Designing a minibinder against adenylyl-sulfate kinase

A tyrosine near the C-terminus of adenylyl-sulfate kinase from Bacteroidales marks this target site, offering a ring for packing and a hydroxyl for hydrogen bonding. Facing it is a 91-residue minibinder.

Target sequence: MHFHNEICPITVWLTGLPSSGKTTLGTGLKQLFFTTNINVILLDGDEVRKSICSDLGFSEKDRSENIRRVAAIAKLMNDQGFVVICCFVSPLISIREMAKQIIGEDRFCEVFVDAKVETCNKRDVKGLYKKANSGIIKDLTGVSAPYENPVSPTIHINTDALNIDQSLQLLYKGVLNFVSKLNH

Starting binder: SPKKAVVEVPADVSLEEAIELLKELLRAIGVPEEEIEKIMKKHKKDIKELLKDKESDVILHIGPYGVVALLEKKDGKLKIMAFRFKKRKKQ

The predicted pose of the binder on its target:
């Protein structure tokens, strides 16, 4: 079997509040690429903070450094032929712009996983909102730390309005359409 | 060989025409000729269903070759896109 060329891989960057559905969607997208035998890797905020970012806290400076390291890894993996899926709150426009510049505008597919803080609070997948509301943790994005909505995301997914299957289908089609536009 | 191929035609194509267009795209991105008929047989029903509605889309997973196709019917046009990604090596 002969394939002469391989597409330049992209980074799918999922941003949104904690419990907005980023990791569920990212994992589903990874599985869709994996089923077609495509090189794909997922970088998740929680896992990265247990390993290559274990020295970092949640200050603005540390959040920026976290994202810088992840973007650098994503670029290196893209250069090795991997589709990279990044599931990170990445709360500020400025740090997402930094990631985009590191990875490359032509490879950076920004996905806004849009859910109201009320919905994320009800879901509370990891108990983070409960801990923030009781004062056990501080600096939870969307409660006591700011989240800046993307102005012009490549893909906008409203997980308040769509179920997980609908959201995943919208994500997958959006990513393929992004890739279609990379040739002039 | 290109890593992706795209064609856009008026949406009033027949099933046979849509199939031939997709075959041409798959050849262009390097899918072996001996695999194309099996691929078309597997996906013919999905392409037929796509063509029934005025607006529709379908994503086709093309064997274990790292290939995905997206067919979109919108605004009186049929857009057929085929993408070849880097294939995962078995361990």
């Amino acid at each position: 079997m002969h394939f002469h060329n391989e597409i330049c891989p992209i980074t799918v960057w999922l941003t949104g509040l904690p419990s907005s559905g980023k990791t569920t969607l990212g994992t589903g997208l990874k599985q869709l690429f994996f089923t077609t035998n495509i090189n794909v890797i997922l970088l998740d905020g929680d896992e990265v903070r247990k390993s290559i970012c274990s020295d970092l806290g949640f200050s603005e400076k540390d959040r920026s450094e976290n994202i810088r390291r992840v973007a650098a890894i994503a670029k290196l993996m893209n250069d090795q032929g991997f589709v990279v899926i990044c599931c990170f709150v990445s709360p500020l426009i400025s740090i997402r712009e930094m990631a985009k510049q590191i990875i490359g505008e032509d490879r950076f597919c920004e996905v806004f996983v849009d859910a109201k803080v009320e919905t994320c609070n009800k879901r509370d997948v990891k108990g983070l909102y409960k801990k923030a509301n009781s004062g056990i943790i501080k600096d939870l994005t969307g409660v006591s730390a700011p989240y800046e909505n993307p102005v012009s995301p490549t893909i906008h997914i409203n997980t308040d309005a769509l179920n997980i299957d609908q959201s995943l289908q919208l994500l997958y089609k959006g990513v393929l359409n992004f890739v279609s536009k990379l040739n002039h | 060989s290109p890593k992706k191929a795209v064609v856009e035609v008026p949406a009033d194509v027949s099933l046979e025409e849509a199939i031939e267009l997709l075959k041409e795209l798959l050849r262009a991105i390097g899918v072996p000729e001996e695999e194309i008929e099996k691929i078309m047989k597997k996906h013919k029903k999905d392409i037929k269903e796509l063509l029934k509605d005025k607006e529709s889309d379908v994503i086709l997973h093309i064997g274990p070759y790292g290939v995905v196709a997206l067919l979109e019917k919108k605004d009186g046009k049929l857009k057929i896109m085929a993408f070849r990604f880097k294939k995962r090596k078995k361990q």

All structures and binding effects described here are computed, not measured.

At the start, the binder's strands lie across target Tyr172, Lys173 and Leu176, while its tail runs beside target Asn37 to Asn39. Each variant edits the parent sequence, meaning the best binder so far, and is compared with it.

Variant 1. What does G66R do in the binder's third strand? Prediction: The variant underperforms severely in silico. Binder Gly66 shares a backbone hydrogen bond with target Thr36, whereas arginine leaves no reliably modelled complex. This close approach probably cannot accommodate a long, charged side chain.

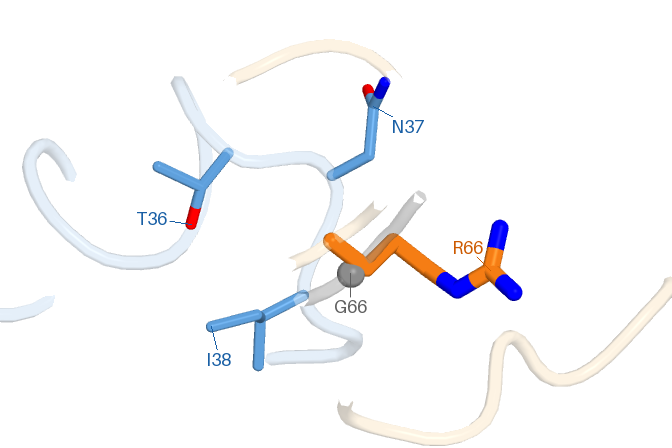
G66R is shown beside target Thr36, Asn37 and Ile38, with the old side chain gray, the new one orange and target residues blue. The close-ups each come from a single predicted structure, whose polar contacts are dashed; the discussion ignores those that don't recur across predictions.

Variant 2. How does G66A fare at the same position? Prediction: Predicted affinity is essentially unchanged. Alanine keeps the backbone bond to target Thr36 and touches target Ile38. A methyl group seems to fit without adding much, so glycine stays.

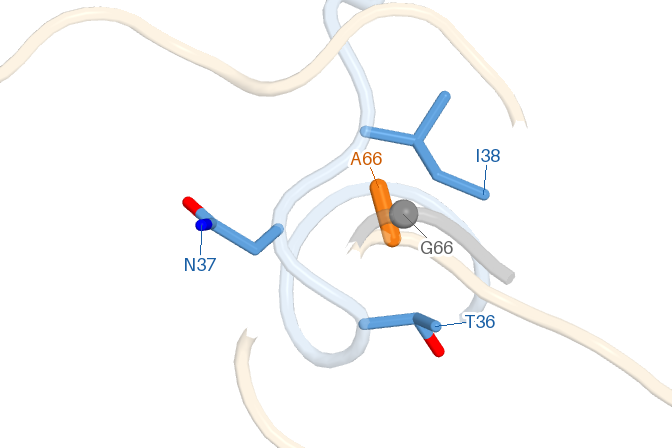
G66A appears with target Thr36, Asn37 and Ile38.

Variant 3. What follows from K4F in the first strand? Prediction: Predicted affinity increases, and the edit is kept. Binder Lys4 hydrogen-bonds to the backbone of target Val179 and Ser180. Phenylalanine instead rests against target His4, Ile7, Ser180 and Asn183, and pairs its backbone with that histidine's. A hydrophobic side chain may help seat the strand along the target's N-terminal segment.

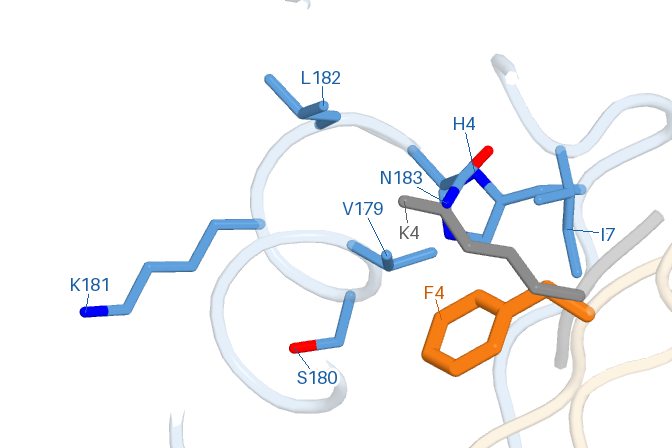
K4F is drawn among target residues including His4, Ile7, Ser180 and Asn183.

Variant 4. What is the effect of I59S in the second strand? Prediction: Predicted affinity decreases sharply. Binder Ile59 spans target Tyr172, Lys173 and Leu176, but serine reaches only the tyrosine. The small polar group likely leaves a greasy helix face poorly covered.

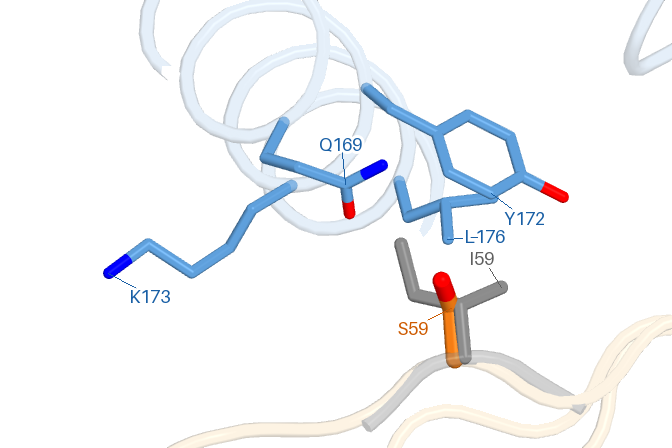
I59S faces target Gln169, Tyr172, Lys173 and Leu176.

Variant 5. How does F4L/M81Q, in the first and fourth strands, compare? Prediction: It outperforms the parent sequence in silico and replaces it. Binder Leu4 retains the backbone pairing and packing with target His4, along with contacts to target Ile7 and Ser180. Binder Met81 only grazes target Asn177 and Ser180, whereas glutamine hydrogen-bonds to both. An amide plausibly suits this polar patch, though neither edit can be credited alone.

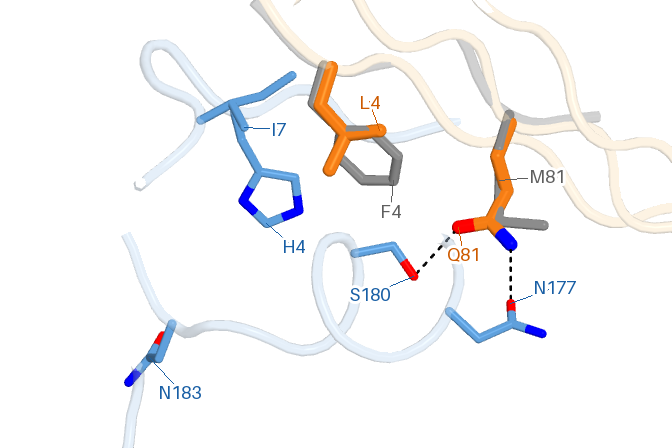
F4L/M81Q is shown with target His4, Ile7, Asn177, Ser180 and Asn183.

Variant 6. Does D57E in the second strand matter? Prediction: Predicted affinity decreases, so aspartate stays. Both acids lie against target Lys173 and form a salt bridge with it, leaving the difference unexplained by the contacts.

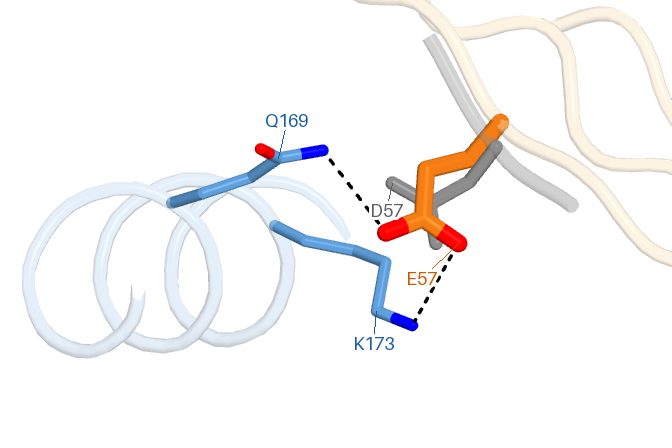
D57E appears beside target Gln169 and Lys173.

Variant 7. What happens with I59F? Prediction: The edit increases predicted affinity and joins the parent sequence. Phenylalanine keeps isoleucine's contacts with target Tyr172, Lys173 and Leu176 and extends to Gln169. Broader coverage of this helix apparently outweighs the loss of backbone bonds from binder Pro64 and Gly66 to target Asn37 and Thr36. That reading also fits the serine result.

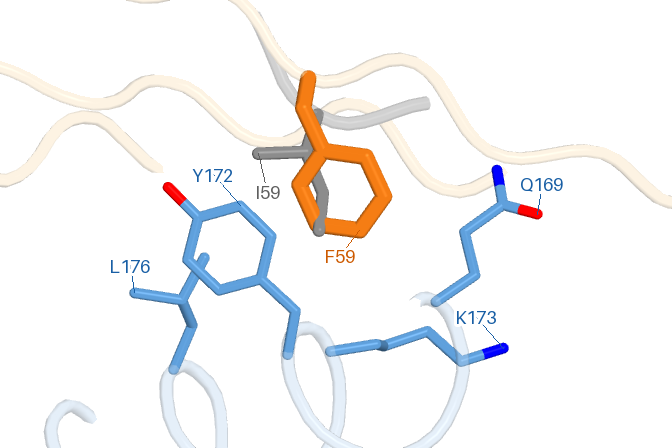
I59F is drawn against target Gln169, Tyr172, Lys173 and Leu176.

Variant 8. What does L4F/A5L do to the first strand? Prediction: The pair underperforms by a wide margin in silico. Binder position 4 leaves target His4 and Ile7 and reaches His184, position 5 leaves target Phe3, and backbone pairing with target His2 and His4 disappears. Since phenylalanine supports pairing in variant 3, the cause may be binder Leu5 or the combined bulk.

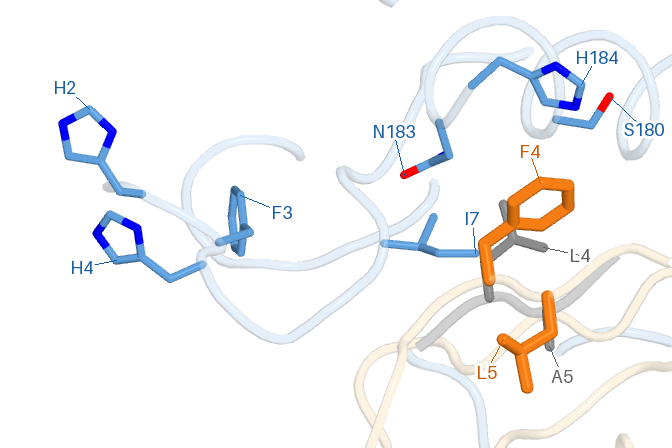
L4F/A5L appears with target residues including His2, Phe3, His4, Ile7 and His184.

Variant 9. How does the binder's tail respond to K86Y/R88T? Prediction: There is a large decrease in predicted affinity, with no dependable binding geometry. In the parent sequence, binder Lys86 pairs its backbone with target Asn39, while binder Arg88 lies along target Phe34, Asn37 and Asn39 and bonds to the Phe34 backbone. Threonine probably lacks that reach, but the tyrosine could also contribute.

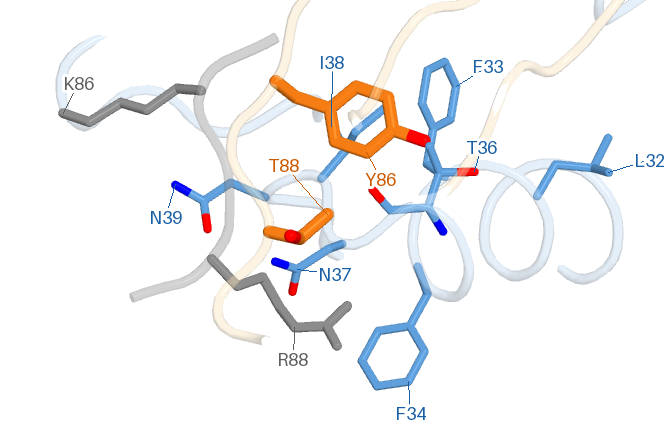
K86Y/R88T is overlaid on the parent sequence's pose near target Phe34, Asn37 and Asn39.

Variant 10. What comes of L70K/K86H, in the third strand and tail? Prediction: In silico, this variant greatly underperforms. Binder Leu70 normally touches target Leu176, and binder Lys86 pairs with target Asn39, but the variant cannot be placed with confidence. A charge against the target's leucine is a plausible cause, although the edits are not separated.

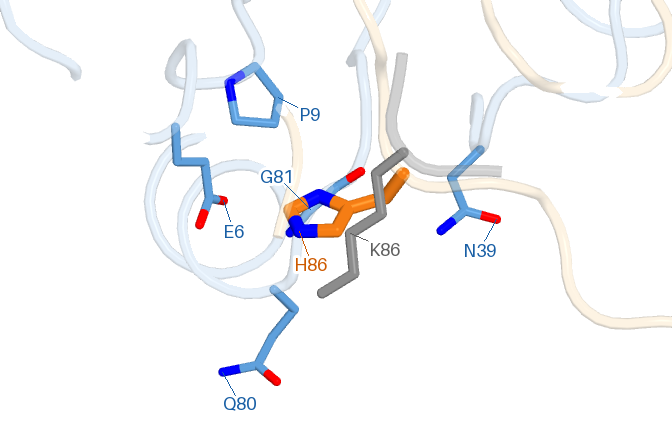
K86H is shown with target Glu6, Pro9, Asn39, Gln80 and Gly81.

Variant 11. Where does L4A/R88Q leave the design? Prediction: Predicted affinity decreases steeply. Binder Ala4 keeps target His4 and Ile7 but no longer reaches Ser180 or Asn183. Binder Gln88 trades arginine's hydrogen bond to target Phe34 for bonds to target Ile38 and Asn39. Either the reduced packing or the rearranged tail could be responsible.

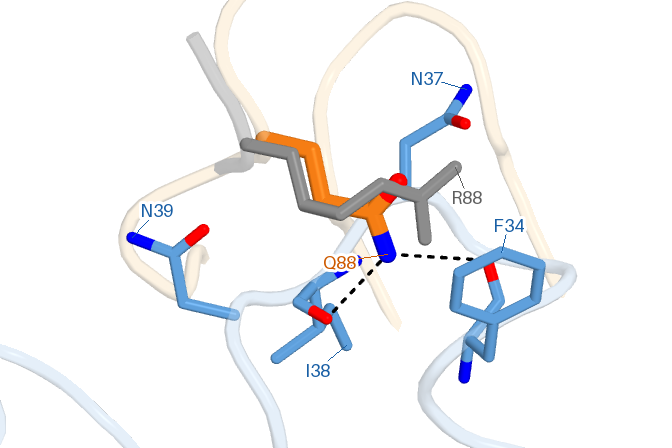
R88Q sits beside target Phe34, Asn37, Ile38 and Asn39.

Variant 12. What results from H61F/I62V in the second strand? Prediction: The variant strongly underperforms in silico. Binder His61 touches target Thr36 and Tyr172 and hydrogen-bonds to the tyrosine. Phenylalanine adds contact with target Leu32 but cannot make that bond. Binder position 62 has little target contact either way, so the missing bond is a reasonable suspect, though unproven.

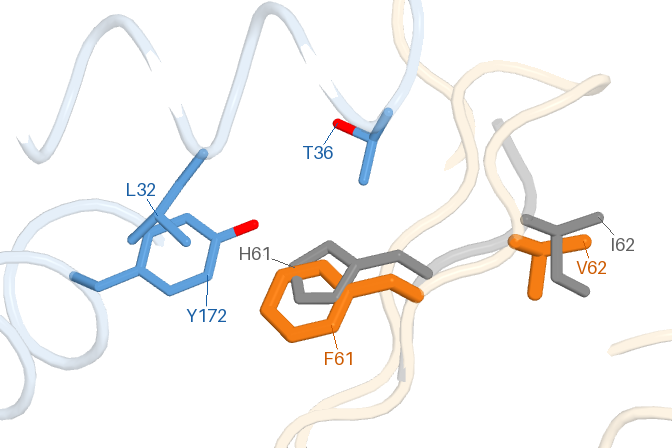
H61F/I62V is drawn with target Leu32, Thr36 and Tyr172.

Variant 13. What if L4K restores the starting residue? Prediction: A large decrease in predicted affinity follows. Lysine abandons leucine's contacts with target His4 and Ile7 to bond with the backbone of target Val179, Ser180 and Leu182. Neighbouring binder residues also release target Phe3 and His4. The charge seems to favor the helix end at the expense of strand pairing.

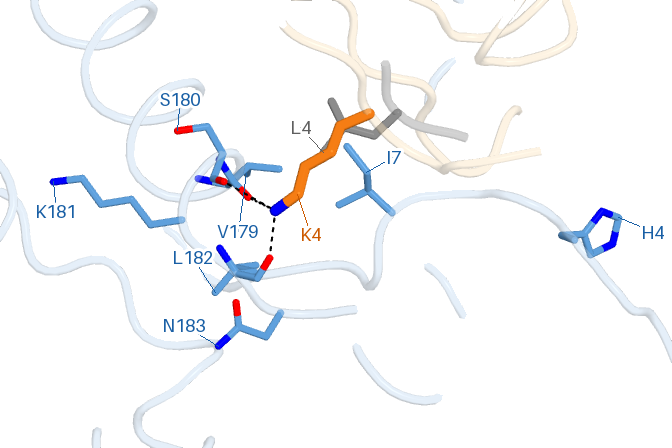
L4K appears among target residues including His4, Ile7, Val179, Ser180 and Leu182.

Variant 14. How does K3N/E72F, in the first and third strands, perform? Prediction: It underperforms heavily in silico, and its placement on the target is uncertain. In the parent sequence, binder Lys3 pairs with target His4 and lies along Asn5, Glu6 and Ile7, while binder Glu72 touches target Lys173 and hydrogen-bonds to Asn177. Each edit removes a charge near an opposite one, so either may matter.

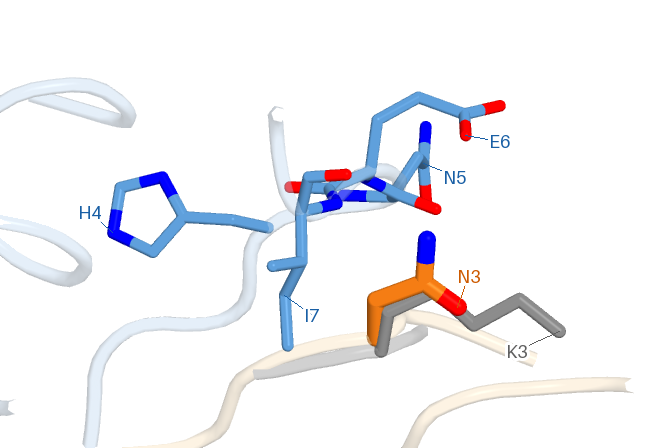
K3N is overlaid on the parent sequence's pose beside target His4, Asn5, Glu6 and Ile7.

Variant 15. What does L4S change? Prediction: Predicted affinity decreases greatly. Serine preserves the backbone bond to target His4, touches Ile7 and hydrogen-bonds to Asn183, but loses leucine's packing against target His4, Ser180 and Asn183. Backbone pairing alone appears insufficient without nonpolar bulk here.

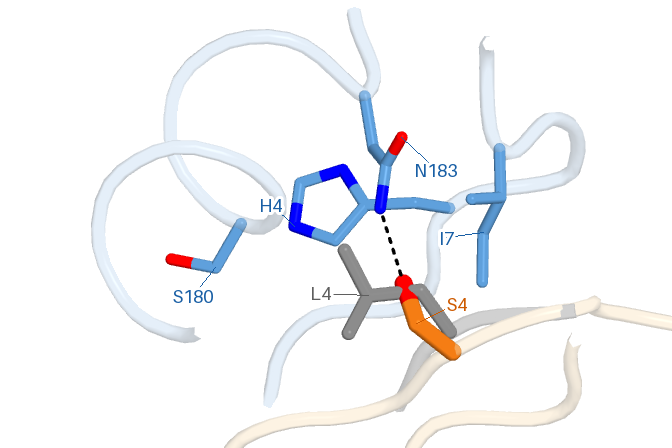
L4S is shown with target His4, Ile7, Ser180 and Asn183.

Variant 16. What is the effect of L60I in the second strand? Prediction: The variant roughly matches the parent sequence in silico, and leucine stays. Neither side chain makes lasting contact with the target. The hydrogen bond from binder Glu72 to target Asn177 disappears at little apparent cost.

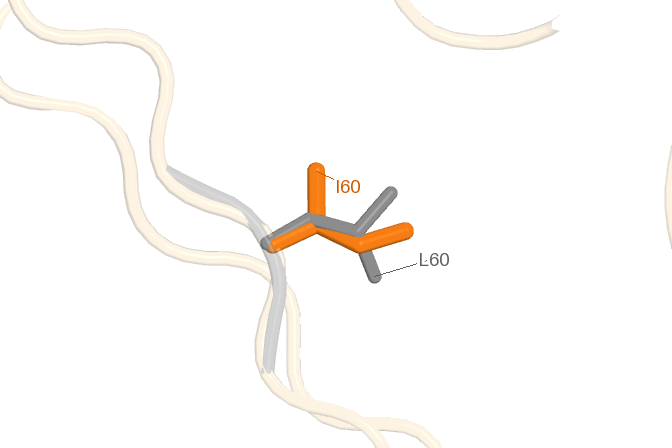
L60I is shown with no target residue near enough to draw.

Variant 17. How does L25F fare in the binder's first helix? Prediction: The edit sharply decreases predicted affinity. Binder Leu25 touches target Met1, whereas phenylalanine meets target Phe3. Binder Glu24 also loses target Met1, and binder Glu72 loses its bond to target Asn177. The larger ring may displace the target's N-terminus or disturb the binder's own packing.

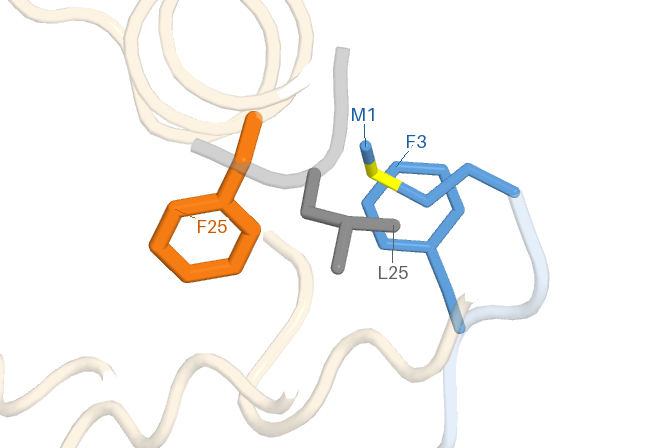
L25F appears beside target Met1 and Phe3.

The best design overall is variant 7, which carries K4L/I59F/M81Q relative to the start. It far outperforms the starting binder in silico, and its interface is modelled with confidence.

Final binder: SPKLAVVEVPADVSLEEAIELLKELLRAIGVPEEEIEKIMKKHKKDIKELLKDKESDVFLHIGPYGVVALLEKKDGKLKIQAFRFKKRKKQ

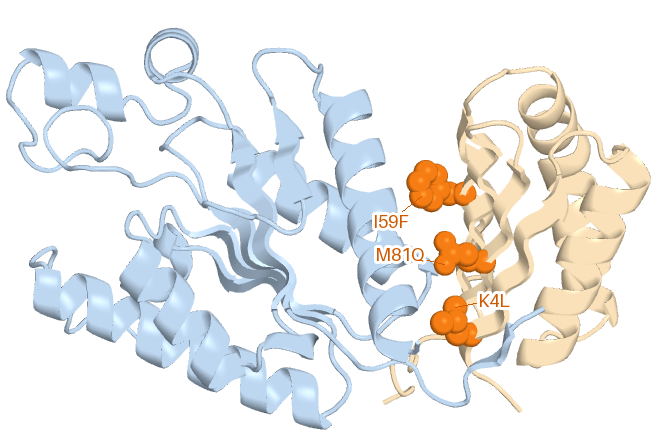
The final complex shows the target in pale blue and the binder in pale orange, with side chains that differ from the start as orange spheres.

What does this target want from a binder? Along the target's C-terminal helix, the predictions favor a hydrophobic centre with a polar rim. Binder Phe59, Leu70, Phe83 and Phe85 surround target Leu176, with an aromatic ring preferred at position 59; the last two are never edited. At the rim, binder Asp57 pairs with target Lys173, binder His61 bonds to target Tyr172, and binder Gln81 bonds to target Asn177 and Ser180.

At the target's N-terminus, the predictions favor strand pairing supported by a sizeable nonpolar residue at binder position 4, with binder Ala5 and Leu25 alongside. In the binder's tail, they favor keeping Lys86 and Arg88, although that evidence comes only from combined edits. They disfavor lysine or serine at binder position 4, phenylalanine at 25, glutamate at 57, serine at 59 and arginine at 66.